User: The target is a bacterial 8-oxo-dGTP diphosphatase.

Target sequence: MLPIIVTAAILREGETVLITRRPLQSKHGGLWEFPGGKLDPNETPQEGLRRELREELGIDSEVGDIFEVVYFRYPQTPVLILAYECRHLDGVIQNIEVSEHRWVPVTELHRYDILPADAPIIARLQR

Starting antibody Fv, numbered sequentially along each chain: VH: QVQLVQSGAELKKPGSSVKVSCKASGYNFDDLQINWVKQAPGQGLEWIGRIIPVSANTHYNQDFKDKATLTVDKSTNTAYMELSSLRSEDTAVYYCARGRLFDIDDWGQGTLVTVSS VL: DIQMTQSPSTLSASVGDRVTITCKASENIYPFLSWYQQKPGKAPKLLIYGASNLHTGVPSRFSGSGSGTDFTLTISSLQPDDFATYYCGQMYYEPGTFGQGTKVEVK

The two are predicted to dock like this:
Amino acid sequence: MLPIIVTAAILREGETVLITRRPLQSKHGGLWEFPGGKLDPNETPQEGLRRELREELGIDSEVGDIFEVVYFRYPQTPVLILAYECRHLDGVIQNIEVSEHRWVPVTELHRYDILPADAPIIARLQR
Amino acid sequence: QVQLVQSGAELKKPGSSVKVSCKASGYNFDDLQINWVKQAPGQGLEWIGRIIPVSANTHYNQDFKDKATLTVDKSTNTAYMELSSLRSEDTAVYYCARGRLFDIDDWGQGTLVTVSS
Amino acid sequence: DIQMTQSPSTLSASVGDRVTITCKASENIYPFLSWYQQKPGKAPKLLIYGASNLHTGVPSRFSGSGSGTDFTLTISSLQPDDFATYYCGQMYYEPGTFGQGTKVEVK
């Protein structure tokens, strides 16, 4: 089975990164993740990630270099996460399609209940 | 000073049920999951499942899906595990433990549940 | 399910000995393995998370290493307080699973 392609953003402010909490009504509600989402047909990963950041947080962003690629095996279907370095360009962060957002020091990410598929991204950030 | 305080030991008859409580303090209850772990006498550790307090979403080890029910009361920062249709093999110490998806860091003191006829 | 296999099951040692316990995961779990210590009648206690990170308050004689499937807990110079049962565990894939335990006992 081909994995679902998912994008994720590494947004930094100083030593902190942005994480978002999934909507409480969703399957993994209440867990934290790097912002992003499923790639739509006929868009590049960069276009998809910019769209997701607008939809979820109401912000415009610059999508830079790939930071990490994660293959994760969920029971129903695997995912392939394309995590990109990103820069916040415009807009005040709003919780549009997320229940919460938080700027977290990289050294404190282990204190959050992060989706396991994002765990290798955290390991890379802390090297 | 994170603390997880569990309810006291229970002596139960086969076929009955038991509800074990786990009161959390010293951190924001909504921030982290509560795991439940079984340790039968002289045995190792077996993960029962977890609950995410902010959403009440539950994840169960398939072996316990028809045995255990996990709930929370956010107004009292308390997690509960109910074991149904008790049998002798359910005799064990049951732990609640705070954790993330990488590890379990703080454990309650354990609750001995004894099932005997 | 990820099987966690510890070696040895029992280990006899003296104060001052270097103790090594191994844990093998049946699948790649990256470095997402924890080590726990348990004494009779007590709850388990986290020693090491992320394969090699010492939990707050744990003595520096404890160390961990490994990534992928093979992991090691080392006690550099065994102390009287270290006689206990040790478990490895992983929560990366559901269900969370633990090794069968390694009892470290006095020689």

Expert: All structures here, and all verdicts on whether binding rises, falls or holds, are computed rather than measured.

User: Is heavy-chain S55W + light-chain F32I favourable or unfavourable for binding?

Expert: Strongly unfavourable, by prediction. In the starting design, S55 in CDR-H2 touches target L24 and hydrogen-bonds to the G29 backbone, while F32 in CDR-L1 rests on target A119, P120 and A123. The candidate has no reliable modelled pose. Tryptophan may crowd the loop, or isoleucine may cover the helix poorly, but the effects cannot be separated.

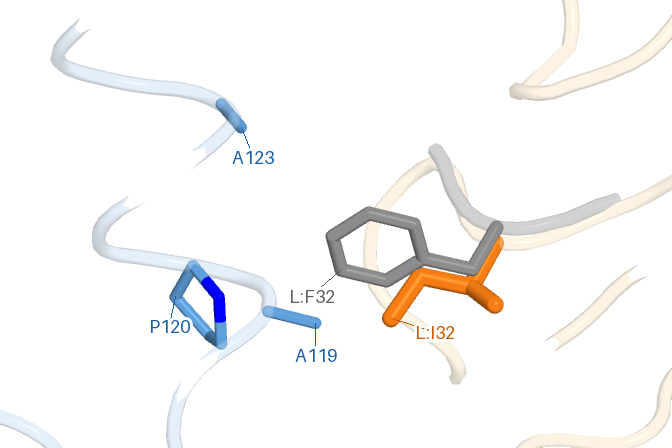
Light-chain F32I, laid onto the earlier pose, by target A119, P120 and A123, with the old side chain gray, the new one orange and target residues blue. Each close-up shows one of several predicted models, with close polar atoms joined by dashes; the text counts only contacts that most of the models share.

User: Does light-chain E27R + F32M + Y92L help or hurt?

Expert: It is predicted to hurt. Arginine at 27 gives up the salt bridge to target R73. M32 keeps target A119 and reaches I122 but leaves P120 and A123, the latter now met by light-chain P31. L92 in CDR-L3 holds target P116 and A119 but loses F72. Any of these losses could contribute.

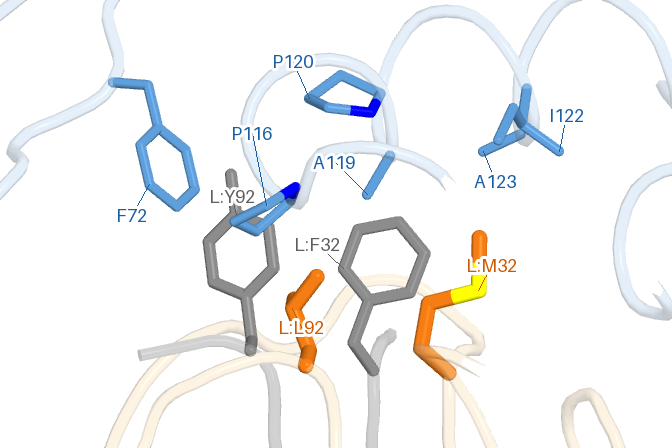
Light-chain Y92L and F32M near target F72, P116, A119, P120, I122 and A123.

User: Is heavy-chain S55K + light-chain F32V + Y92E expected to outperform the running best?

Expert: No, it is expected to underperform badly, and no trustworthy pose emerges. Two aromatics on a largely nonpolar target patch become a small valine and a charged glutamate, while a long lysine replaces the serine bonded to target G29. Each is a plausible mismatch, though none is isolated.

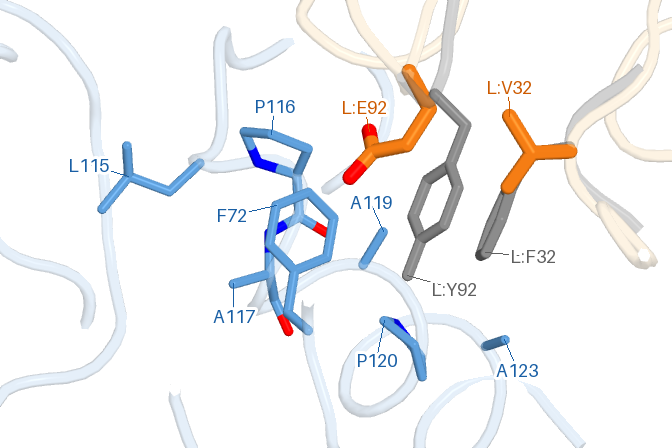
Light-chain Y92E and F32V, laid onto the earlier pose, near target F72, P116, A119, P120 and A123.

User: Is heavy-chain I52H + light-chain Y93F predicted to strengthen or weaken binding?

Expert: Predicted to weaken it greatly. I52 normally lies against target L31, and Y93 against target F72 and R73. With no dependable pose, the cause is uncertain, but a polar histidine facing leucine seems more disruptive than removing a tyrosine hydroxyl.

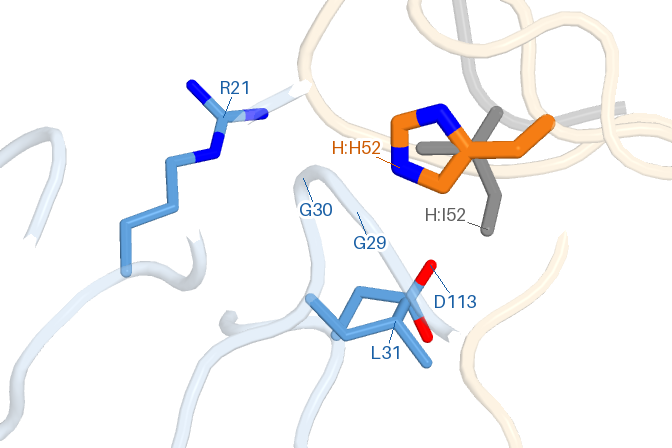
Heavy-chain I52H near target R21, G29, G30, L31 and D113.

User: Is light-chain Y30W + Y92T favourable or unfavourable?

Expert: Neither; it looks neutral in the prediction. W30 keeps tyrosine's contact with target P120 and adds A123, whereas T92 leaves target F72 and only grazes P116 and A119. Other contacts fade too, including light-chain E27's salt bridge, so neither that bridge nor a ring at 92 appears essential. The starting design remains the running best.

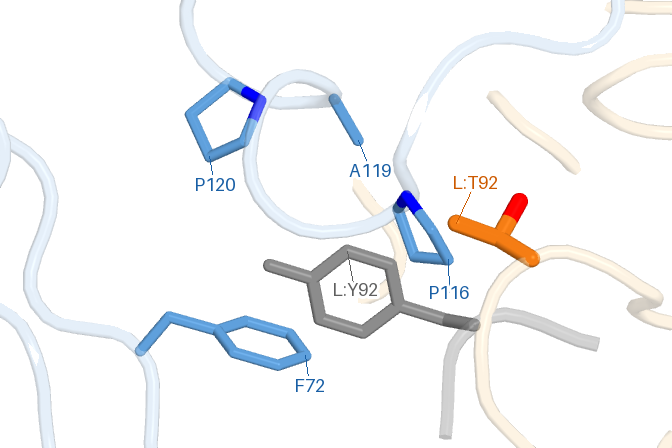
Light-chain Y92T near target F72, P116, A119 and P120.

User: Does heavy-chain D30N + V54I help or hurt?

Expert: It helps in the model and becomes the running best. N30 in CDR-H1 keeps the backbone hydrogen bond to target R21, and I54 meets target R21, L24 and G30 just as valine does. The unchanged contacts do not explain the gain, although isoleucine's extra carbon may fill the space better.

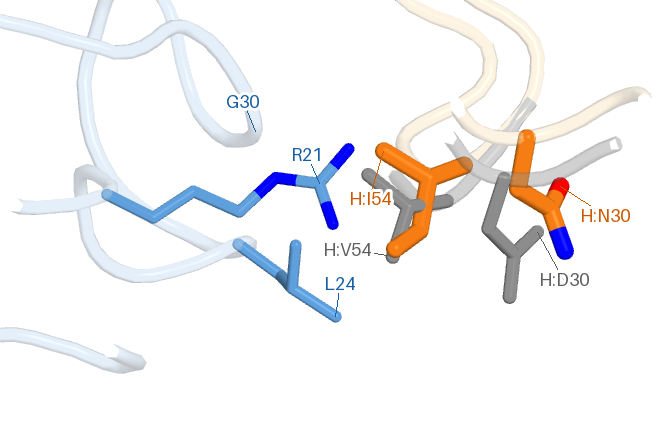
Heavy-chain V54I and D30N beside target R21, L24 and G30.

User: Is heavy-chain N57Q + light-chain Y93F expected to outperform the running best?

Expert: No, predicted performance is on par, so neither replacement is kept. N57 in CDR-H2 only brushes the target loop, whereas the longer glutamine hydrogen-bonds to the backbone of L24, S26, H28 and G29 and leans on H28. F93 retains target F72 but loses R73. A gain and a loss may be cancelling.

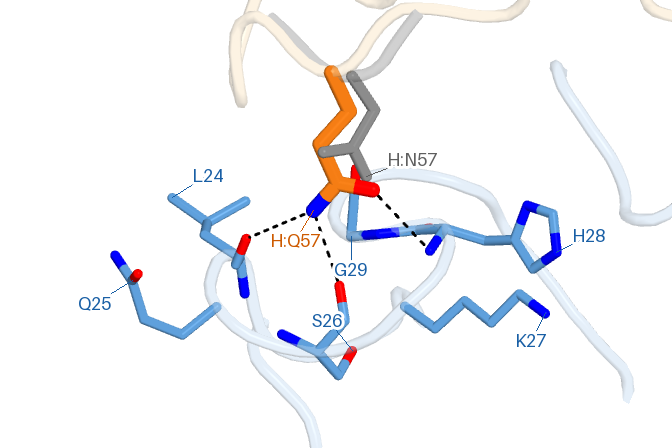
Heavy-chain N57Q along the target loop from L24 to G29.

User: Is heavy-chain Q33K + S55W predicted to strengthen or weaken binding?

Expert: Predicted to weaken it sharply, leaving no reliable pose. Q33 in CDR-H1 hydrogen-bonds to target D113, and lysine's complementary charge is not enough to rescue this candidate. S55 sits against target G29, and every bulkier residue there so far accompanies a lost pose. That suggests little room, though 55 never changes alone.

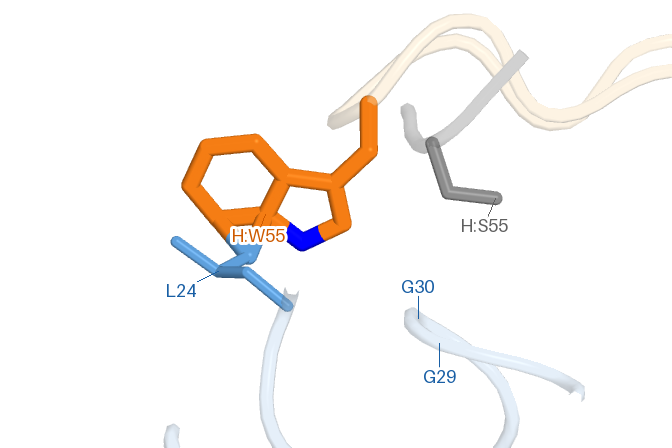
Heavy-chain S55W near target L24, G29 and G30.

User: Is heavy-chain N57Q alone favourable or unfavourable?

Expert: Favourable by prediction, and it joins the running best. Glutamine turns asparagine's glancing contact into hydrogen bonds with the backbone of target S26 and H28, plus packing against H28. Heavy-chain Q33 also gains target L31. The extra methylene probably brings the amide within reach of the loop, and the result implies that light-chain Y93F offsets this benefit when they are paired.

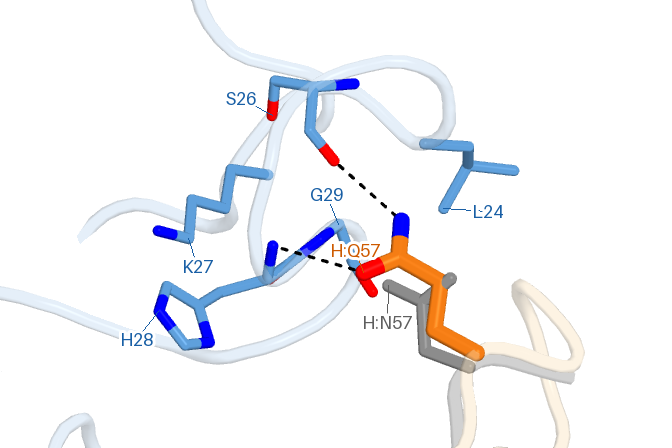
Heavy-chain N57Q beside target L24, S26, K27, H28 and G29.

User: Does light-chain Y93S help or hurt?

Expert: It hurts considerably in the prediction. Tyrosine covers target F72 and R73, while serine makes no lasting contact. Light-chain Y92 also loses target P116, and heavy-chain Q33 and R100 lose L31 and R111. A hydroxyl alone is evidently insufficient; the ring probably helps seat the whole antibody.

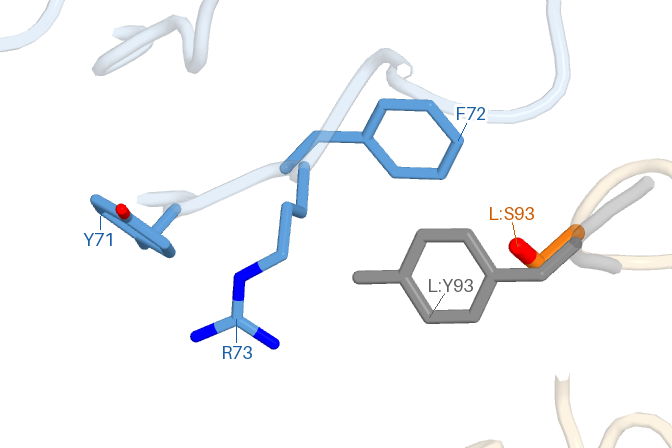
Light-chain Y93S near target Y71, F72 and R73.

User: Is heavy-chain Q57R expected to outperform the running best?

Expert: No, it is expected to fall far short. Arginine keeps the backbone bond to target S26 but loses both the bond and the packing at H28. Heavy-chain Q33 and R100 again lose target L31 and R111. This loop seems to suit a neutral amide of glutamine's length, with asparagine too short and arginine too long or too charged.

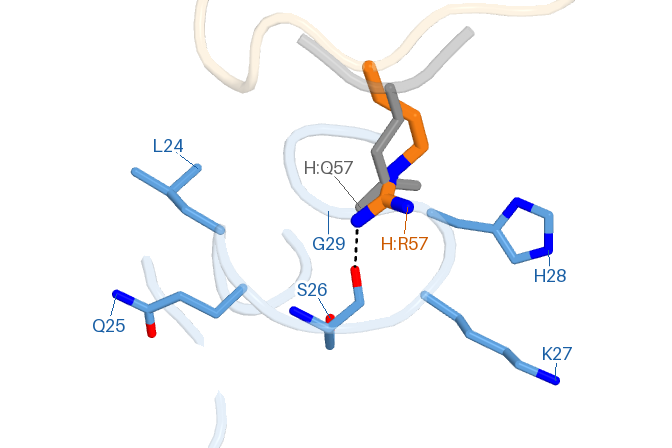
Heavy-chain Q57R along the target loop from L24 to G29.

User: Is heavy-chain Q33T + D103T + light-chain Y92L predicted to strengthen or weaken binding?

Expert: Predicted to strengthen it, and all three are carried forward. T33 gives up target L31 but keeps a hydrogen bond to D113 and adds another involving backbone. Position 103 in CDR-H3 has no stable target contact before or after. L92 retains target P116 and A119 while releasing F72 and P120, and light-chain Y93 loses R73.

Meanwhile, heavy-chain I52 reaches target G30, H59 hydrogen-bonds to H28, and L101 pairs backbones with Y112. The smaller threonine at 33 may let the heavy chain settle closer, but no single replacement can take the credit.

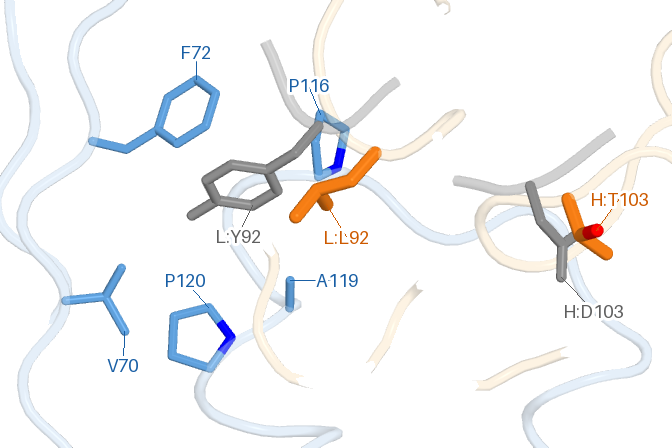
Light-chain Y92L and heavy-chain D103T, with target V70, F72, P116, A119 and P120.

User: Is heavy-chain T33W favourable or unfavourable?

Expert: Very unfavourable, by prediction. Tryptophan touches target L31 but forfeits all of threonine's bonding and packing with D113. Heavy-chain I52 also loses target H28 and G30, and S55 no longer nestles against G29. The large ring probably props CDR-H2 away from the loop.

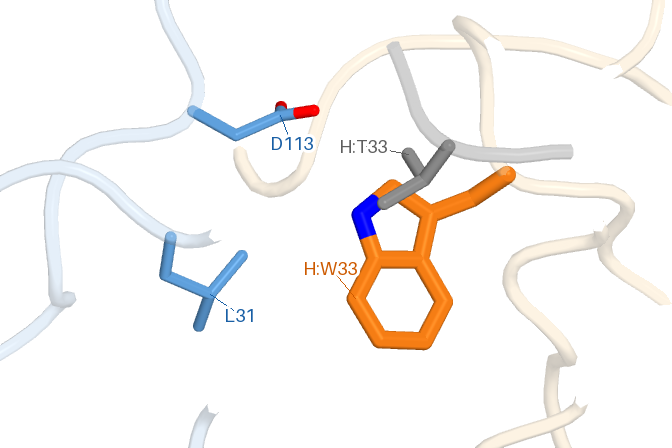
Heavy-chain T33W near target L31 and D113.

User: Does heavy-chain T33E + R100N help or hurt?

Expert: It is predicted to hurt, so the running best stands. E33 replaces the hydrogen bonds to target D113 with a nearby like charge. N100 in CDR-H3 keeps the bond to the target H110 backbone and adds one to Y112, but trades arginine's packing on H110 and R111 for D113. Heavy-chain L101 and F102 gain contacts while I52 and I54 lose some. Repulsion is a likely cause, though R100N may contribute.

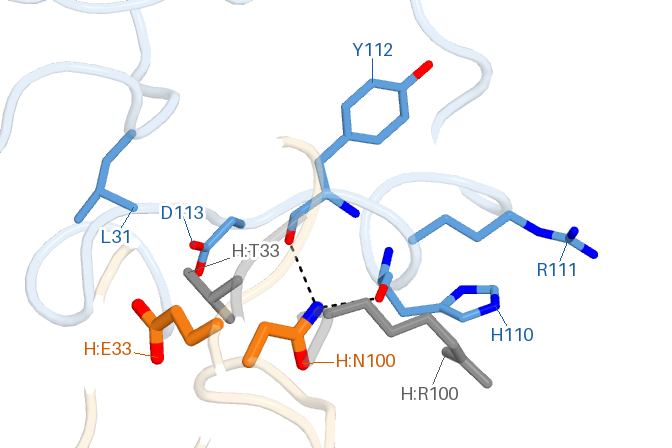
Heavy-chain R100N and T33E near target L31, H110, R111, Y112 and D113.

User: Which design is best overall, and what does this target want?

Expert: The best carries heavy-chain D30N + Q33T + V54I + N57Q + D103T and light-chain Y92L. It has a confidently modelled interface and is predicted to bind far better than the start.

Final sequence: VH: QVQLVQSGAELKKPGSSVKVSCKASGYNFNDLTINWVKQAPGQGLEWIGRIIPISAQTHYNQDFKDKATLTVDKSTNTAYMELSSLRSEDTAVYYCARGRLFTIDDWGQGTLVTVSS VL: DIQMTQSPSTLSASVGDRVTITCKASENIYPFLSWYQQKPGKAPKLLIYGASNLHTGVPSRFSGSGSGTDFTLTISSLQPDDFATYYCGQMLYEPGTFGQGTKVEVK

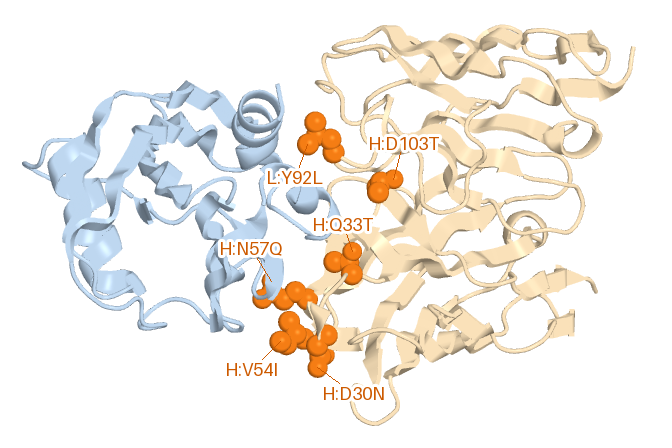
The whole final complex, with the target pale blue, the binder pale orange and side chains that differ from the start as orange spheres.

Expert: Along the target loop around H28, the predictions favour heavy-chain glutamine at 57 for backbone hydrogen bonds, a small serine at 55, and aliphatic residues at 52 and 54. Facing target D113, they favour a compact, neutral hydrogen-bonding residue such as threonine at heavy-chain 33.

Heavy-chain R100 holds target H110 and R111, while nonpolar heavy-chain L101 and F102 and light-chain Y30 and F32 cover the surface from target I114 to A123. Light-chain 93 needs a ring against target F72, preferably tyrosine, whereas 92 tolerates leucine.

The clearest things to avoid are tryptophan at heavy-chain 33, arginine at heavy-chain 57 and serine at light-chain 93. Charge at heavy-chain 33, histidine at 52, bulk at 55 and loss of the light-chain F32 ring also look unfavourable, but that evidence comes only from combined replacements.